Designing a minibinder for a Propionibacterium NUDIX hydrolase

A lone leucine lies among glutamates and an arginine on a helix of this NUDIX hydrolase from Propionibacterium. That helix, with neighbouring loops and strands, forms the site for a 72-residue minibinder.

Target sequence: MTTPDFVLRLRAAIGHDPLWLIGASAIVLRPGDTGQQVLLGKRSDSGRWSSIDGIVEPGEAPEETAVRECLEETELAVEVERLVMTGVLGPIRYPNGDVCSFVDHVFRCHVTGGRAGTGDRENTAVRWFGVDTLPADIDPVVVRRIRVAVENPREVVLAGRYPEYA

Starting binder: GEEELARFRARAAQMTPEQLRALLPIVDKEADEAKAELKKRGNGRAYPRDPGWKPKVALRTKGNMIEQELAK

This is the structural model for those sequences.
């Protein structure tokens, strides 16, 4: 997992103390033969399948982060259709002692160009899955993000604190 | 732009599988170089606002078109 420079600089100043970060999650959907498909990456660090997620950098809007991370991690250009959910992930304690919580922003997206592949070392595989046939080795919060994005409700879902991390 | 990609698709549709297999690594190398330049300018990140973004995406889109033709 690549930690942004600005986070490394913050850690140099505050050590392992709790840090609030802004997260962006891209749920990239496309039509398939038997229904909608979602783009997932198999994480290098965990071996689990996940949506395309990233940390919002200073001066960047969360939807810009979603687009940037898709290109960097999967080689795909995407367009953000809308925000579908916000919530809080964490606190998460990492093995090195760092504690982070994230304000999560979940975007429904579609492909506008590129060619799917592992764009960096964040994922060992990038693959399309049917939304009804998701892989077993997937974080429940990612399943929730996918379901909300597929449902595409009129109102943004205000998830509060995600119970999967409470 | 879109016109350039449409012309490329038309050219790829007229190429033999051998020509397509020879072209794909060339287009991929150009795309890799374009991504490296984006990251150099962005201090390790490839930002959508960078003017090199769309050309890099176009190169990967051409690679996808080649693969689609080869799958026929």
């Amino acid at each position: 997992m690549t930690t942004p420079d600005f986070v490394l600089r913050l850690r140099a100043a505050i050590g392992h103390d709790p840090l609030w970060l802004i997260g962006a999650s891209a749920i990239v959907l496309r039509p398939g033969d038997t229904g909608q498909q979602v783009l997932l990456g198999k994480r290098s660090d965990s071996g689990r399948w996940s949506s395309i997620d990233g940390i919002v950098e200073p001066g960047e809007a969360p939807e810009e982060t979603a687009v940037r991370e898709c290109l960097e991690e999967t080689e795909l250009a995407v367009e953000v259709e809308r925000l579908v959910m916000t919530g809080v992930l964490g606190p998460i304690r990492y093995p090195n002692g760092d504690v982070c919580s994230f304000v999560d922003h979940v975007f429904r997206c579609h492909v506008t160009g590129g060619r799917a592949g592992t764009g960096d070392r964040e994922n060992t595989a990038v693959r399309w899955f049917g939304v009804d046939t998701l892989p077993a080795d997937i974080d429940p919060v990612v399943v929730r993000r996918i379901r909300v994005a597929v449902e595409n409700p009129r109102e943004v879902v205000l998830a509060g604190r995600y119970p999967e991390y409470a | 732009g879109e016109e350039e990609l449409a012309r490329f698709r038309a050219r790829a549709a007229q190429m033999t599988p051998e020509q397509l297999r020879a072209l794909l690594p060339i287009v991929d190398k150009e795309a890799d170089e374009a991504k490296a330049e984006l990251k150099k300018r962005g201090n390790g990140r490839a930002y959508p606002r960078d003017p090199g973004w769309k050309p890099k995406v176009a190169l990967r889109t051409k690679g996808n078109m080649i693969e689609q033709e080869l799958a026929k």

No experiment stands behind what follows: structures and binding outcomes alike are computed predictions. Each variant mutates the best design so far and is compared with it, and a mutation is carried forward only where stated.

Variant 1. R49M replaces the binder's loop residue Arg49, which forms a salt bridge with the target's Glu64. With this mutation, the complex is predicted to form far less readily. No reliable binding arrangement emerges. Methionine is long but uncharged, so the lost charge pairing is the likely cause.

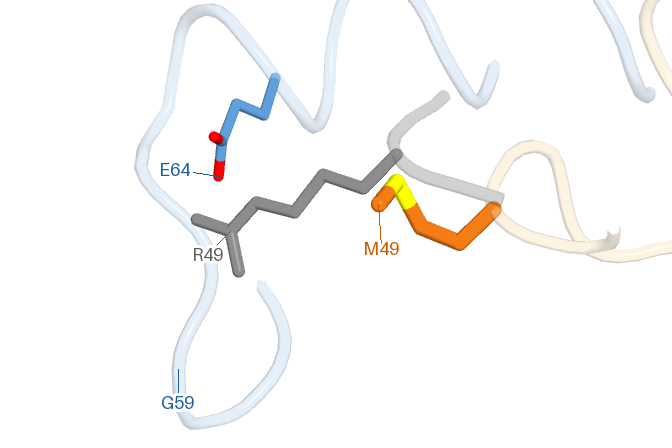
R49M near the target's Gly59 and Glu64, with the old side chain gray, the new one orange and target residues blue. Dashes in these pictures mark polar contacts in a single prediction; the description keeps to bonds found in a majority of the models.

Variant 2. W53Q changes Trp53 in the binder's third helix, which rests against the target's Val67, Arg68 and Leu71. The binder bearing it is predicted to stick far worse than the best design so far. Its position on the target becomes uncertain, probably because a small, polar glutamine cannot cover this surface as a broad ring does.

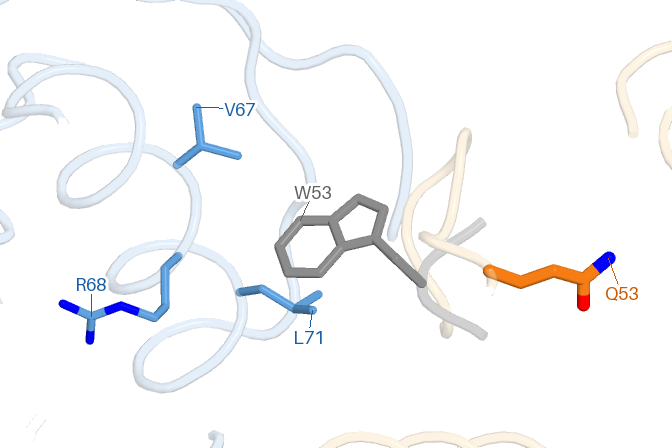
W53Q laid onto the earlier design's pose, beside the target's Val67, Arg68 and Leu71.

Variant 3. A46M lengthens the binder's loop residue Ala46, whose backbone hydrogen-bonds to the target's Glu72. All told, this variant is predicted to bind more strongly, and A46M is carried forward. Met46 keeps that bond and lies against the target's Leu71 and Glu72. The binder's Val57 also reaches Leu71, although its Lys35 loses a hydrogen bond to the Glu72 backbone. Better burial of the leucine plausibly explains the gain.

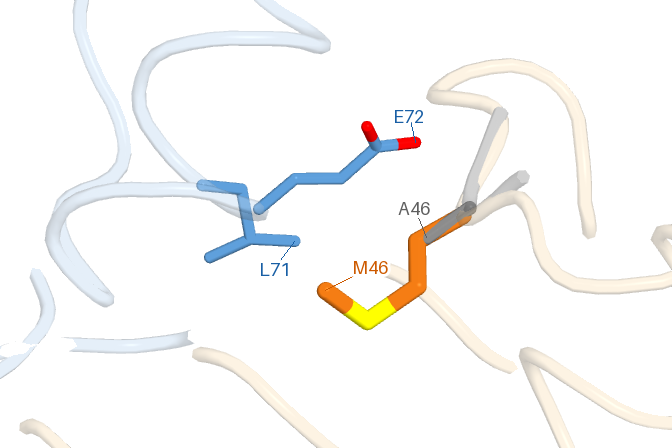
A46M beside the target's Leu71 and Glu72.

Variant 4. W53R returns to the binder's tryptophan over the target's Val67, Arg68 and Leu71. The predicted affinity declines sharply, and the model cannot place the binder with confidence. Arginine may be repelled by Arg68, but neutral glutamine fares badly too, so losing the large nonpolar ring is the likelier shared cause.

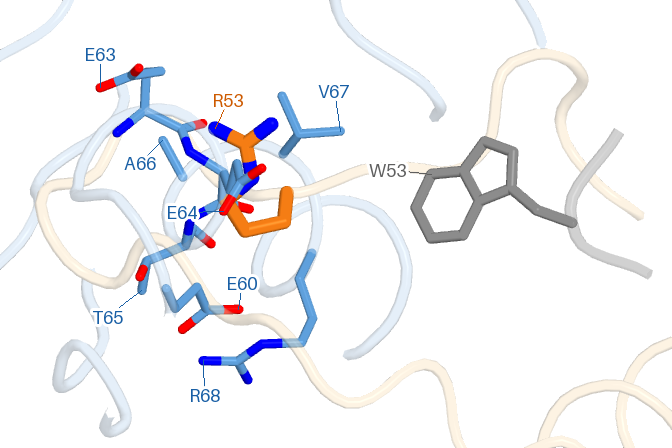
W53R laid onto the earlier design's pose, near target residues including Glu64, Val67 and Arg68.

Variant 5. D28E extends Asp28 in the binder's second helix, a salt-bridge partner of the target's Arg115. Think of it as neutral for predicted binding; Asp28 stays. Glu28 keeps the bridge and adds side-chain contact with Arg115, while the binder's Arg60 is no longer close to that like charge. Either acid apparently serves.

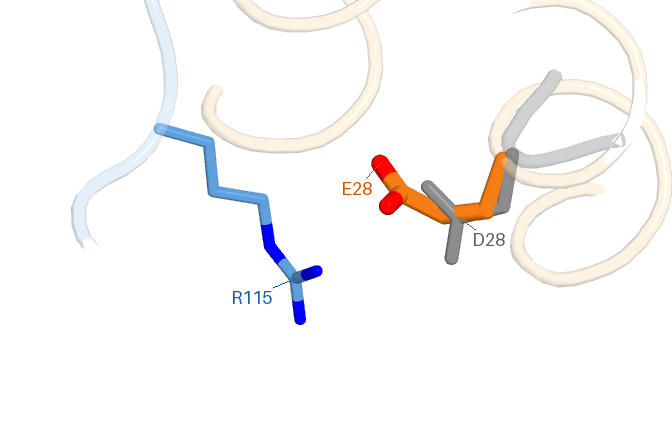
D28E beside the target's Arg115.

Variant 6. N64R alters Asn64 in the binder's third helix, which leans on the target's Arg115. The complex is now expected to form less readily. Arg64 still touches Arg115 and hydrogen-bonds to the backbone of the target's Gly114. However, the binder's Pro48 and Trp53 lose the target's Arg68, and its Val57 loses Leu71. The longer side chain may shift the binder at the expense of packing elsewhere.

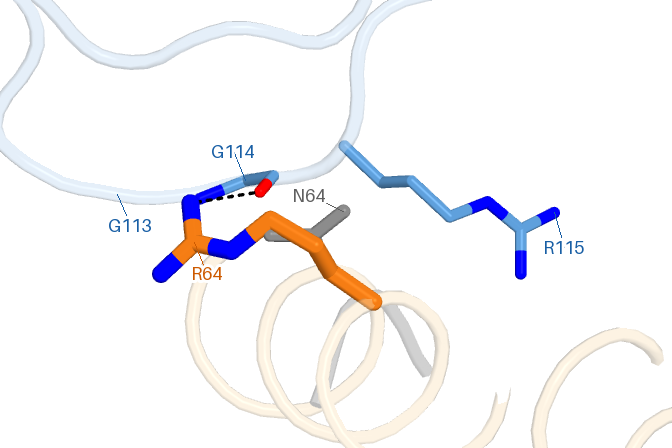
N64R beside the target's Gly113, Gly114 and Arg115.

Variant 7. R45Y replaces the binder's loop residue Arg45, which forms salt bridges with the target's Glu57 and Glu72 despite lying near its Arg68. This binder is predicted to stick far worse, and no dependable complex is found. Tyrosine presumably cannot satisfy a cluster of acids that suits a positive charge.

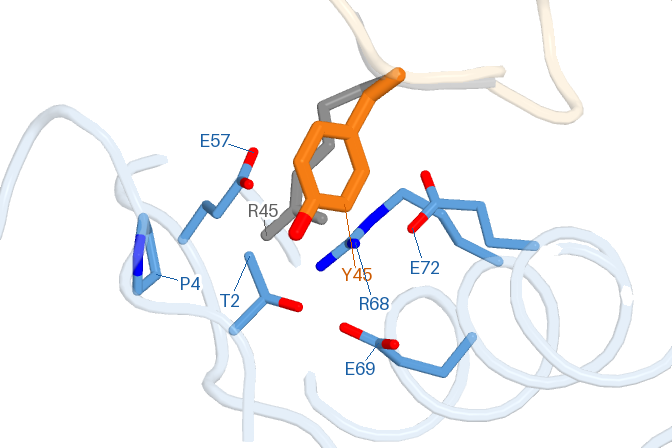
R45Y laid onto the earlier design's pose, near target residues including Glu57, Arg68, Glu69 and Glu72.

Variant 8. Y47N shortens the binder's loop residue Tyr47, which hydrogen-bonds to the target's Glu57 and lies against Arg68. All told, the variant binds much more weakly in the model. Asn47 makes no lasting contact. The binder's Met46 also loses its backbone bond to the target's Glu72, and its Trp53 leaves Val67 and Arg68. Tyrosine's reach probably helps seat the whole loop.

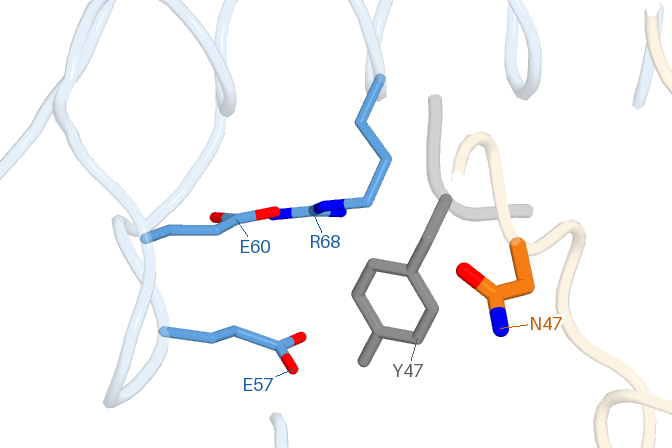
Y47N near the target's Glu57, Glu60 and Arg68.

Variant 9. V57M enlarges Val57 in the binder's third helix, which nestles against the target's Leu71, Ala77 and Gly113. The computed affinity declines steeply, leaving the binder without a well-defined placement. Both side chains are nonpolar, so the likely problem is too little room for methionine.

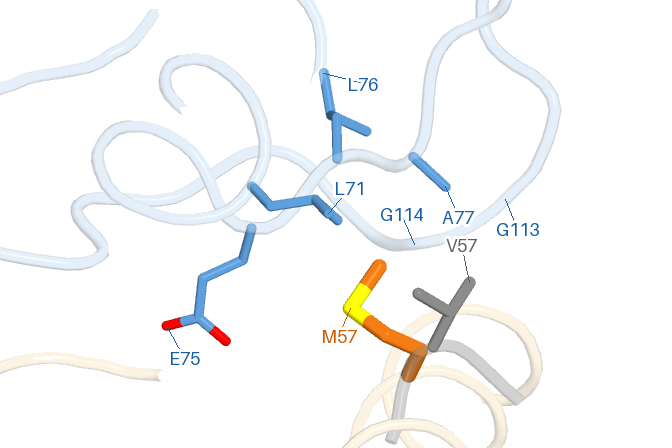
V57M among target residues including Leu71, Ala77 and Gly113.

Variant 10. M46Y puts a ring in place of the binder's Met46, which covers the target's Leu71 and Glu72. Think of it as a large downgrade to predicted binding. Tyr46 holds no consistent contact, the binder's Trp53 loses the target's Val67 and Arg68, and its Val57 loses Leu71. A rigid, bulky ring seems not to fit where a flexible chain does.

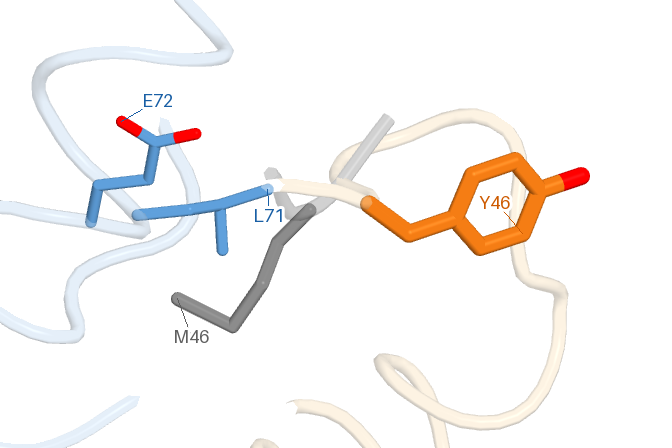
M46Y near the target's Leu71 and Glu72.

Variant 11. N43V changes the binder's loop residue Asn43, which hydrogen-bonds to the target's Asp5. The complex is predicted to form less readily. Valine's side chain cannot make that bond and finds no stable partner. The binder's Pro48 gains the target's Glu64, but its Trp53 and Val57 lose contacts along the same target helix. Branched valine may also distort the loop.

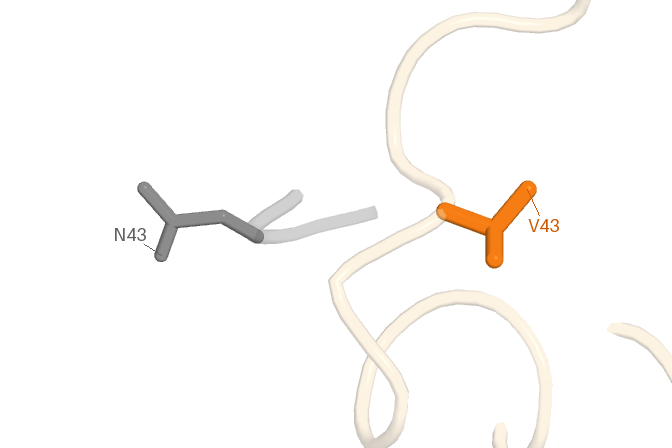
N43V with the old binder laid onto the new pose, where no target residue is close enough to be drawn.

Variant 12. R45K swaps in lysine for the binder's arginine that bridges the target's Glu57 and Glu72. The resulting binder is expected to stick worse than the best design so far. Lys45 pairs with Glu57 but not Glu72, and remains near the target's Arg68. The setback is milder than with tyrosine, suggesting that charge helps and that arginine's broad tip is needed to span the acids.

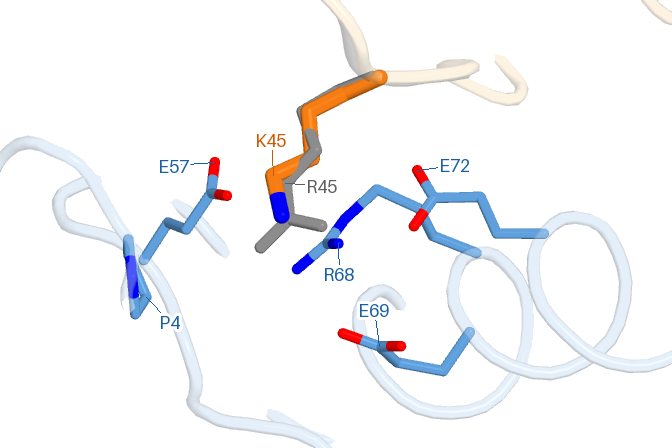
R45K near target residues including Glu57, Arg68 and Glu72.

Variant 13. M46V shortens the binder's methionine over the target's Leu71 and Glu72. All told, predicted binding is much weaker. Val46 keeps Leu71 and the backbone bond but no longer lies against Glu72. The binder's Trp53 loses the target's Arg68, and its Val57 loses Leu71. Since the still smaller alanine is tolerated, branching next to the backbone may be the trouble.

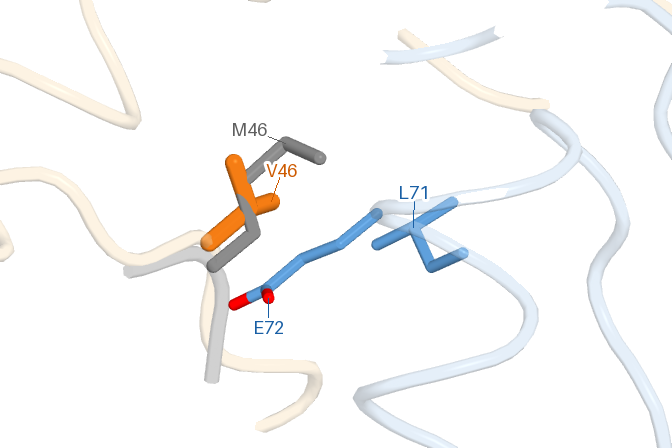
M46V beside the target's Leu71 and Glu72.

Variant 14. K56F replaces Lys56 in the binder's third helix, which forms a salt bridge with the target's Glu75. The predicted affinity improves greatly, and K56F is carried forward with A46M. Phe56 lies against the target's Leu71 and Glu75, and the binder's Arg60 now presses against Glu75 too. Covering the leucine probably outweighs the lost bridge, especially as the binder's Lys35 and Arg60 still pair with Glu75.

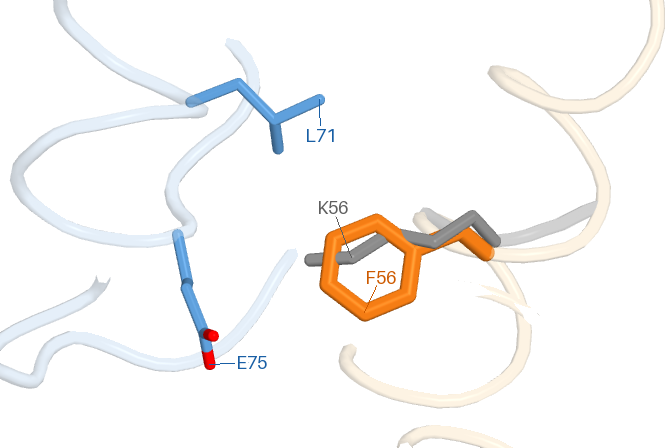
K56F beside the target's Leu71 and Glu75.

Variant 15. F56H exchanges the binder's new ring, set against the target's Leu71 and Glu75, for histidine. Think of it as a downgrade to modelled binding. His56 touches only Leu71, and the binder's Arg60 loses its close packing with Glu75. A smaller, more polar ring likely covers this patch less well.

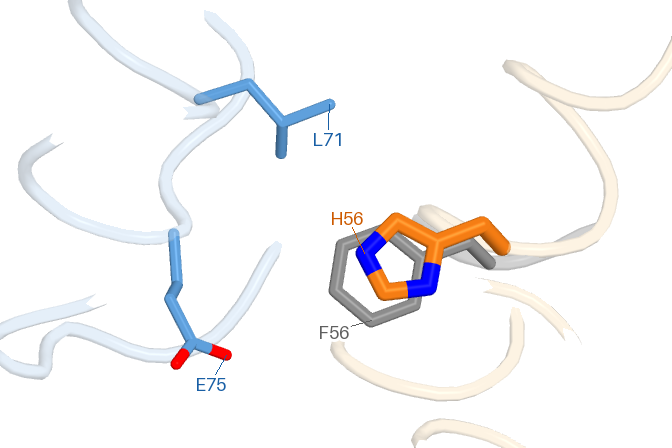
F56H near the target's Leu71 and Glu75.

Variant 16. M46F places phenylalanine where the binder's Met46 meets the target's Leu71 and Glu72. The complex is predicted to form less readily. Phe46 keeps methionine's contacts, but the binder's Tyr47 loses the target's Glu57 and Arg68, and its Phe56 loses Leu71. As with tyrosine, the ring appears to crowd its neighbours.

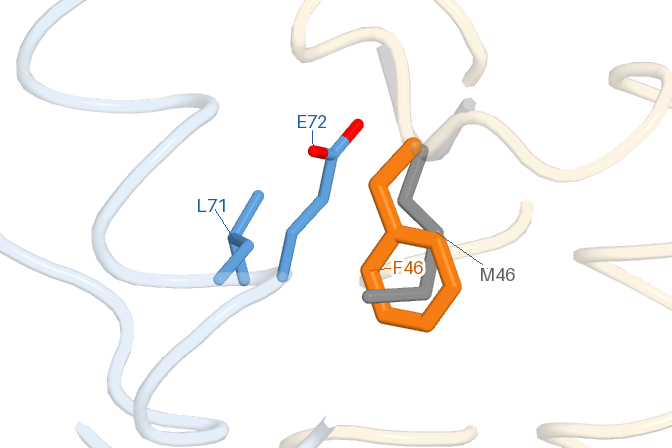
M46F beside the target's Leu71 and Glu72.

The best design overall is A46M+K56F. Its modelled interface is confident, and it is predicted to bind far better than the starting binder.

Final binder: GEEELARFRARAAQMTPEQLRALLPIVDKEADEAKAELKKRGNGRMYPRDPGWKPFVALRTKGNMIEQELAK

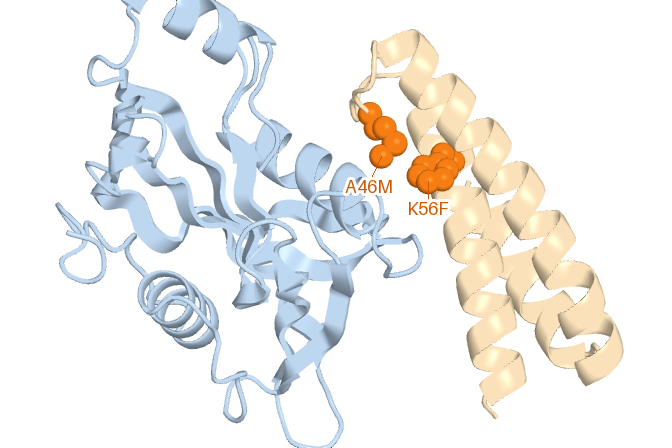
The final complex, with the target pale blue, the binder pale orange and the side chains changed by A46M+K56F as orange spheres.

The predictions favor a binder that surrounds the target's Leu71 with well-fitted nonpolar side chains: flexible methionine at 46, tryptophan at 53, phenylalanine at 56 and compact valine at 57. Around that core, they favor binder arginines at 45 and 49 facing the target's glutamates, tyrosine at 47 reaching its Glu57 and Arg68, and asparagine at 43. Near the target's Arg115, either acid suits binder position 28, and asparagine is preferred to arginine at 64.

On the binder, the predictions argue against rings or valine at 46, polar replacements at 53, extra length at 57, lysine or histidine at 56, and loss of the positive charges at 45 and 49.